# Reading the interface between a minibinder and a HigA antidote protein

Our starting design is a helical minibinder of 74 residues, and modelling finds no settled way for it to sit on its target, an addiction module antidote protein of the HigA family. All structures here are computed rather than measured, so every effect on binding is a prediction too.

The target: MKQATRKPTTVGDILLYEYLEPLELKINELAEILHVHRNTVSALVNNNRKLTMDMAYRLAKAFDTSVDFWINLQTAVDLWEVENDMRVQEELSRINTAEKFISQRNLNKKAA

The starting binder: SNPVMSPNAFREISDQAIIKVAAKEKAKGAELGEEELRKVFLDTLKQYGIELSDEEKEKFFQKFLKDVAKWRAQ

This is the structural model for those sequences.
């Protein structure tokens, strides 16, 4: 295998399978612990919404983890999504460096 | 005990460390030795804010070495 291409496990899946299920903790109970609406927890667990910084801090407090743990899990998913989206990669390939832009702009000013 | 080192959490951390290993091996033109692999693994734990005792670091590093061996055999 040249490079790992498998989508990383989402924050929602880690939360469900590594925390909620083993602790027999329901979504509404976690929402109570976190002082958030149950829909906020449900959306994260069901992968309908990405982790926010606010939720990362709440999860870190509730589960006695670093905040970095949750943030890095989400970052790994986000990076994977960009690297594996061919349309995004095509669009990014058309971006020139700021240096190239500035050099051409300065040449155009001299020619004008 | 640290619940972040569950099997699924470890798998995610190990996979991210292997991505770093692959990049370093490509740049080096050769396989990383065990000490180099340990540094990559420990740096990855630090990135995730995971604090382990020296005994736990060694235990999970041995698991990581098995993952590297599997990855290299593919």
């Amino acid at each position: 295998m040249k490079q790992a291409t498998r989508k990383p496990t989402t924050v929602g899946d880690i939360l469900l399978y590594e925390y909620l299920e083993p602790l027999e903790l329901k979504i509404n109970e976690l929402a109570e612990i976190l002082h958030v609406h149950r829909n906020t927890v449900s959306a994260l667990v069901n992968n309908n919404r990405k982790l926010t910084m606010d939720m990362a801090y709440r999860l870190a407090k509730a589960f006695d983890t670093s905040v970095d743990f949750w943030i890095n899990l989400q970052t790994a998913v986000d990076l994977w999504e960009v690297e594996n989206d061919m349309r995004v990669q095509e669009e990014l390939s058309r971006i020139n460096t700021a240096e190239k832009f500035i050099s051409q702009r300065n040449l155009n000013k001299k020619a004008a | 005990s640290n619940p972040v080192m569950s099997p699924n959490a470890f798998r995610e951390i190990s996979d991210q460390a292997i991505i770093k290993v692959a990049a370093k091996e490509k740049a080096k033109g050769a396989e990383l030795g065990e000490e180099e692999l340990r540094k990559v693994f420990l740096d990855t734990l630090k990135q995730y804010g995971i604090e382990l005792s020296d005994e736990e670091k060694e235990k999970f590093f041995q698991k990581f070495l098995k993952d590297v061996a599997k990855w290299r055999a593919q």

## The binder's helices and end loops

Would you say that A9Y, in the binder's first helix, pushes the predicted affinity up or down? Down. Tyrosine is much bulkier than alanine, but neither version has a reliable placement on the target, so we cannot blame a particular clash.

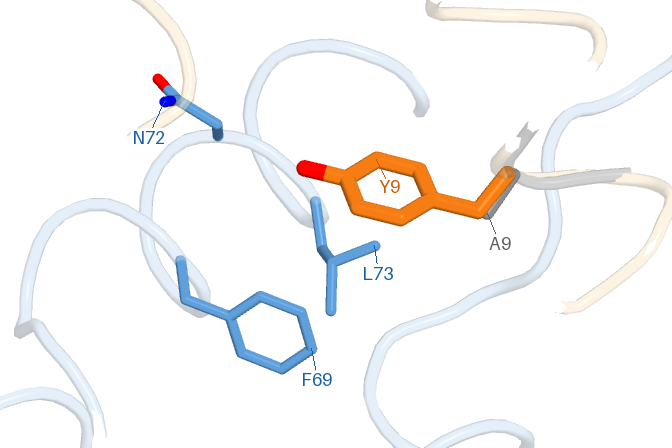
A9Y near target Phe69, Asn72 and Leu73, with the old binder overlaid on the new pose, the old side chain gray, the new one orange and target residues blue. The close-ups each come from a single predicted structure, whose polar contacts are dashed; some don't hold up in repeat predictions, and the text doesn't count them.

After V4N and Q74M, in the loops at opposite ends of the binder, is it expected to bind more or less avidly? Less avidly, it seems. One end becomes more polar and the other greasier. The pose stays uncertain, and the two effects cannot be separated.

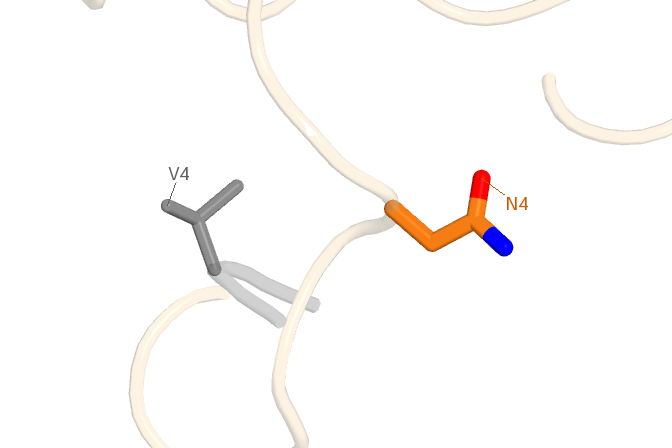
V4N, with the old binder overlaid on the new pose and no target residue near enough to draw.

Assume Q47R is introduced in the binder's second helix. Is binding predicted to drop? Yes, it is. A neutral amide gives way to a longer, positive side chain, though we have no trustworthy contacts to explain the loss.

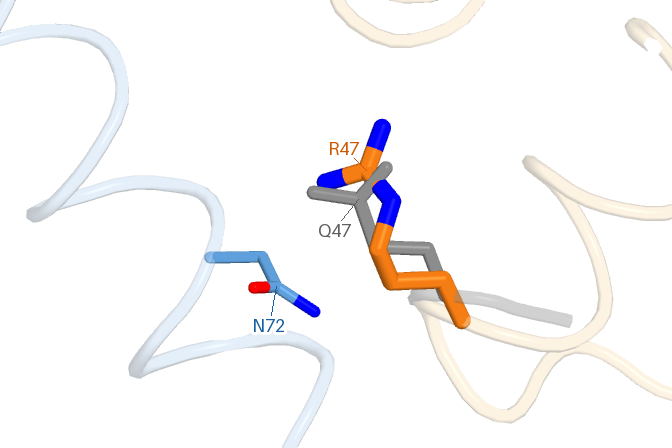
Q47R beside target Asn72.

Can you tell me whether N8D, in the first helix, is predicted to bind less or more avidly than the best design so far? Less avidly. Aspartate keeps roughly the shape of asparagine and adds a negative charge, but what that charge faces is unclear.

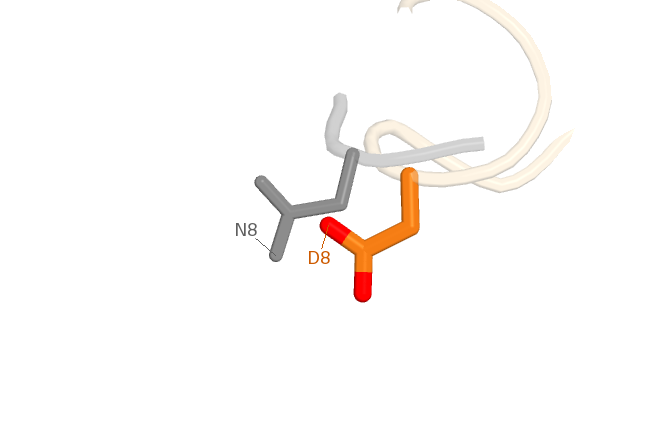
N8D, with the old binder overlaid on the new pose and no target residue within drawing range.

Is predicted binding lost with Y48R, in the second helix? Yes, it declines. An aromatic ring becomes a flexible, charged chain, and the binder still finds no definite seat.

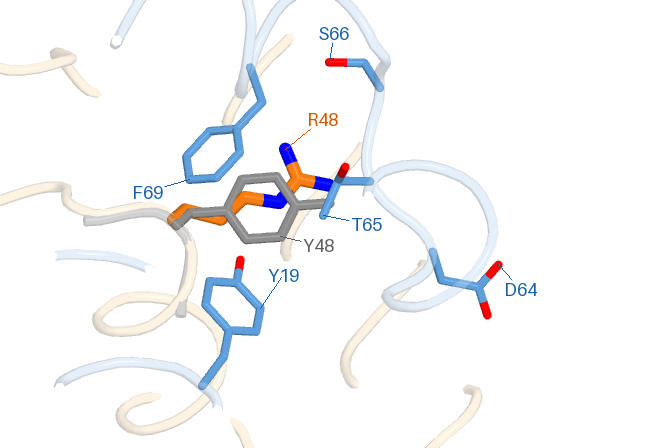
Y48R near target Tyr19, Asp64, Thr65, Ser66 and Phe69, with the old binder overlaid on the new pose.

Is the Q74L variant predicted to be the better binder here? No, it is predicted to be worse. A hydrophobic residue at the binder's tail leaves the placement unresolved, so contacts offer no explanation.

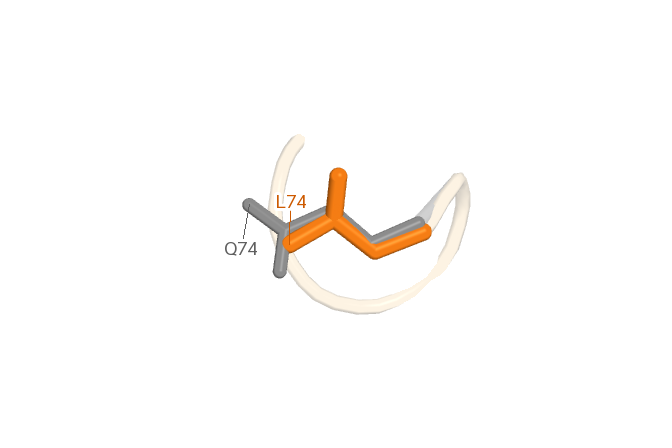
Q74L, with the old binder overlaid on the new pose and no target residue close enough to show.

What is your view: do Q16V in the first helix and Q74Y at the tail move the computed affinity up or down? Down. Both trade glutamine for something more hydrophobic, and without a dependable pose neither can be singled out. The starting sequence remains the best design so far.

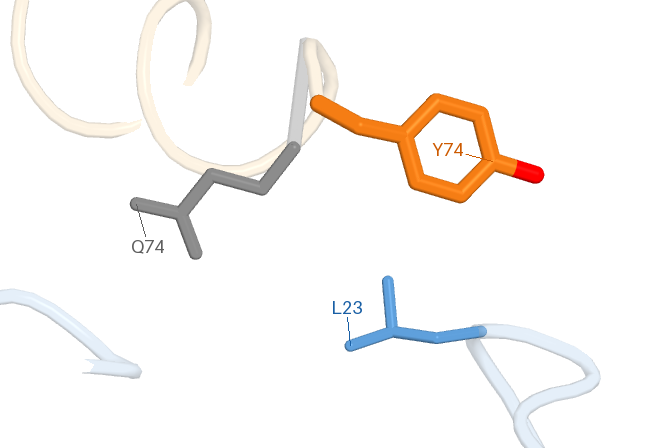
Q74Y near target Leu23, with the old binder overlaid on the new pose.

## Around target Phe69 and Leu73

After E12H, in the first helix, is the binder expected to hold the target more or less avidly? More avidly, it seems, and the substitution is kept. We now have a credible pose, in which binder His12 hydrogen-bonds to the backbone of target Thr9 and rests against target Leu73. A largely neutral ring plausibly suits that leucine better than a charged carboxylate does.

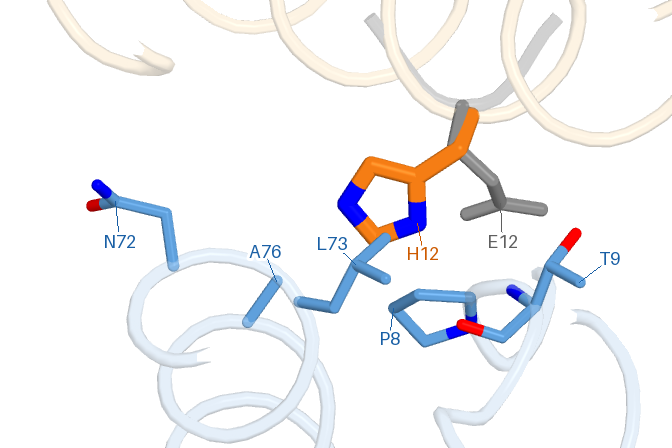
E12H among target Pro8, Thr9, Asn72, Leu73 and Ala76.

Suppose Y48R is made in this new background. Is binding predicted to drop? Yes, and steeply. Binder Tyr48 lies against target Asn72 and Leu73, while its backbone hydrogen-bonds to target Ser66 and the backbone of Phe69. With arginine, the placement becomes uncertain again. Arginine has the same backbone groups, so the ring's packing is probably what holds them in position. Tyr48 stays.

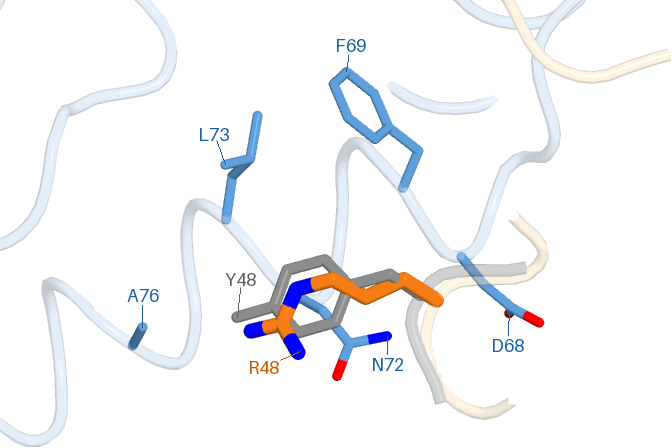
Y48R overlaid on the earlier design's pose, near target Asp68, Phe69, Asn72, Leu73 and Ala76.

May I ask whether A9I is modelled to bind less or more avidly than the best design so far? Far more avidly, and it is carried forward. Binder Ala9 only grazes target Ile14, whereas Ile9 presses against target Phe69. Binder Ser6 loses its packing with target Glu18, and His12 loses its hydrogen bond to target Thr9. Covering the aromatic ring apparently outweighs both losses.

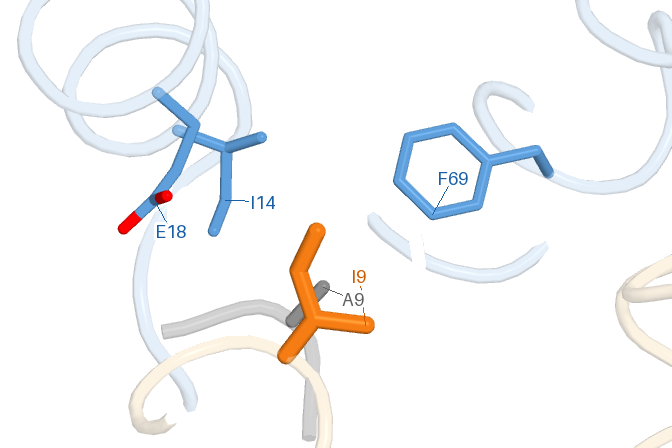
A9I beside target Ile14, Glu18 and Phe69.

Is predicted binding lost with I9S? Yes, it falls sharply. The small, polar serine merely brushes target Ile14 and Phe69. Binder Ser6 regains its packing with target Glu18, but that does not compensate. This supports the idea that position 9 needs hydrophobic reach, and Ile9 stays.

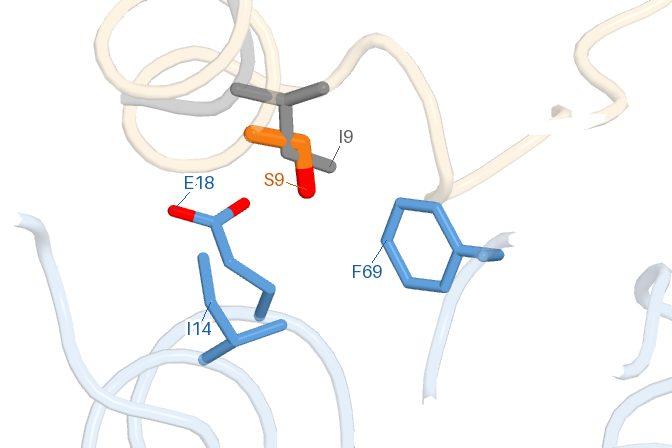
I9S beside target Ile14, Glu18 and Phe69.

## The binder's N-terminal loop

Is the N2V variant predicted to be the better binder? No, it is predicted to be comparable. Binder Asn2 skims target Asp64 and Thr65, while valine skims target Tyr19. One marginal contact seems as good as another, and Asn2 is retained.

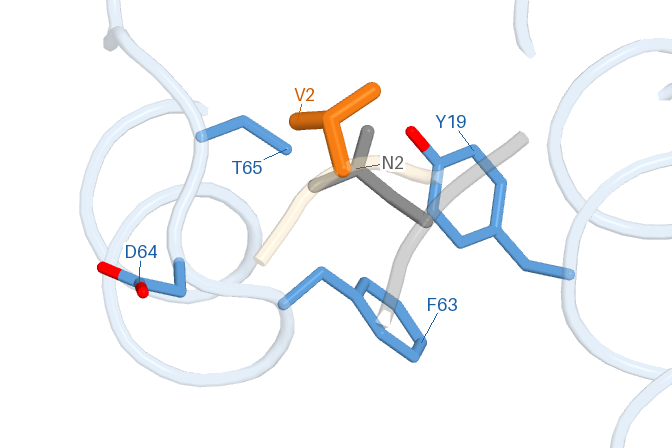
N2V near target Tyr19, Phe63, Asp64 and Thr65.

Which way do you think P3N pushes the predicted affinity? Neither direction, it seems. A faint contact between binder Pro3 and target Tyr19 gives way to a faint one with target Glu18. The substitution is not taken up.

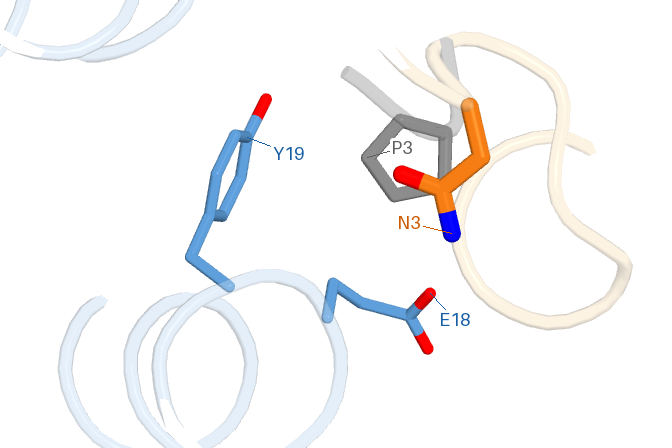
P3N near target Glu18 and Tyr19.

After P3V and S6T together, is the binder expected to bind more or less avidly? More avidly, it seems, and both are kept. Where Pro3 hardly reaches target Tyr19, Val3 nestles against target Thr65 and Phe69. Binder Thr6 preserves serine's hydrogen bond to target Glu18 and also packs against that residue.

Elsewhere, binder Asn2 now hydrogen-bonds to and lies against target Asp64, and binder Trp71 meets target Lys2. Better seating of the loop may explain the gain, but we cannot assign it to either substitution alone.

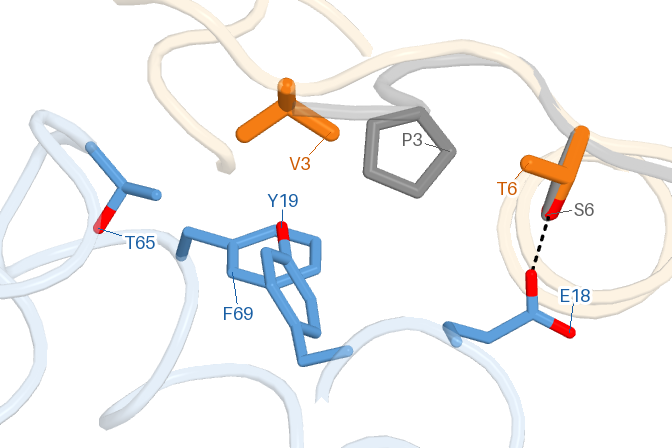
P3V and S6T near target Glu18, Tyr19, Thr65 and Phe69, with the old binder overlaid on the new pose.

## Around target Arg6, Glu18 and Lys2

Assume I9V and R11Y are introduced in the first helix. Is binding predicted to drop? Yes, so neither is kept. Binder Ile9 by now touches both target Glu18 and Phe69, and the shorter valine keeps only Phe69. Binder Arg11 lies against target Arg6 despite their like charges, while tyrosine keeps that packing and adds a hydrogen bond. That exchange looks favorable, which casts suspicion on the valine, but this trial does not isolate it.

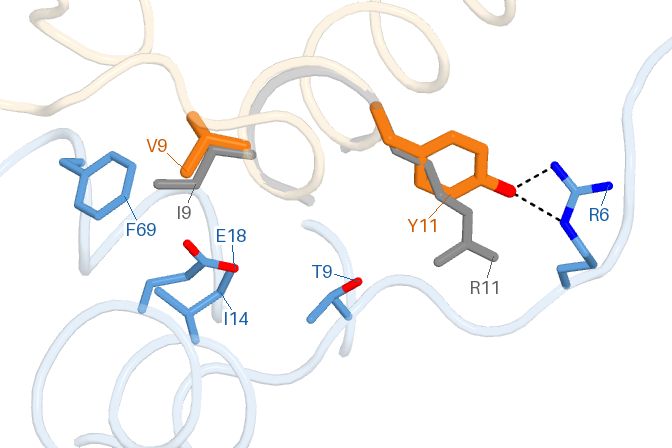
I9V and R11Y near target Arg6, Thr9, Ile14, Glu18 and Phe69.

Would you expect the variant with T6W and H12L to bind less or more avidly than the best design so far? Far less avidly, by prediction, and both are set aside. Binder Thr6 hydrogen-bonds to target Glu18 and His12 leans on target Leu73, whereas the variant cannot be placed reliably at all. Tryptophan may be too large, leucine may be a poor stand-in for the ring, or both.

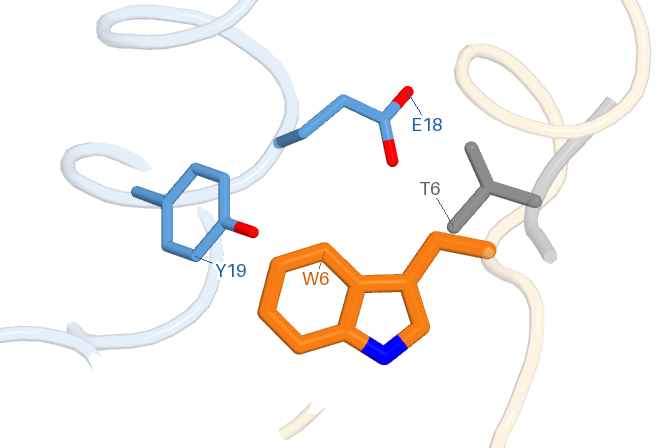
T6W near target Glu18 and Tyr19.

Is predicted binding lost with N8V in the first helix and R72L in the third? No, it is about preserved. Binder position 8 swaps a hydrogen bond to target Glu18 for packing against it. Binder Leu72 removes a positive charge near target Lys2 but makes little contact there. The effects may cancel or may each be small, and the best design so far is unchanged.

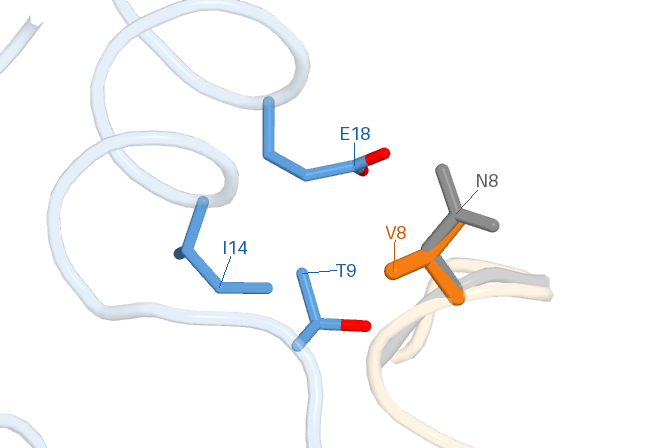
N8V near target Thr9, Ile14 and Glu18.

## The interface as a whole

The best design overall carries P3V, S6T, A9I and E12H. It is predicted to bind far better than the start, with a confidently modelled interface.

Its sequence: SNVVMTPNIFRHISDQAIIKVAAKEKAKGAELGEEELRKVFLDTLKQYGIELSDEEKEKFFQKFLKDVAKWRAQ

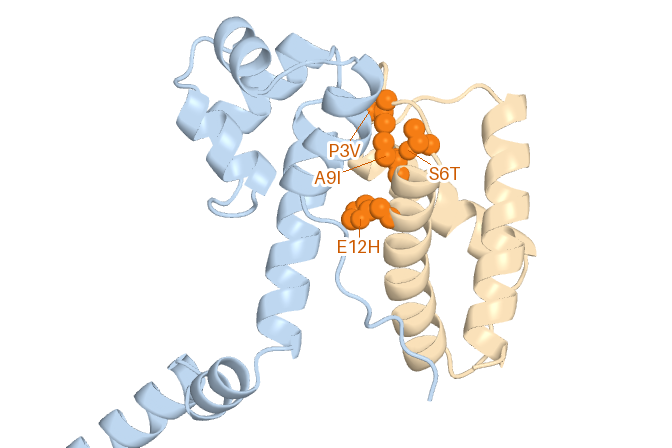
The whole final complex, with the target pale blue, the binder pale orange and the side chains that differ from the start as orange spheres.

What does this target want from a binder? The predictions favor covering target Phe69 and Leu73, using isoleucine at binder position 9, histidine at 12 and tyrosine at 48. In the binder's opening loop, they favor Val3 and Thr6 as a pair, compact branched residues that reach target Thr65, Phe69 and Glu18.

Polar partners surround that patch in the model. Binder Thr6 and Asn8 hydrogen-bond to target Glu18, binder Asn2 to target Asp64, and binder Gln47 to target Asn72, while binder Asp15 forms a salt bridge with target Arg6. Not all need be essential, since variants with valine at binder position 2 or 8 come out level where tried.

The predictions argue most strongly against arginine at binder position 48, alanine or serine at 9, and Trp6 combined with Leu12. Tyrosine at 9, aspartate at 8, arginine at 47 and a hydrophobic tail also fare worse, though only in designs of uncertain pose. What they favor overall is hydrophobic bulk of a fitting size, bordered by hydrogen bonds.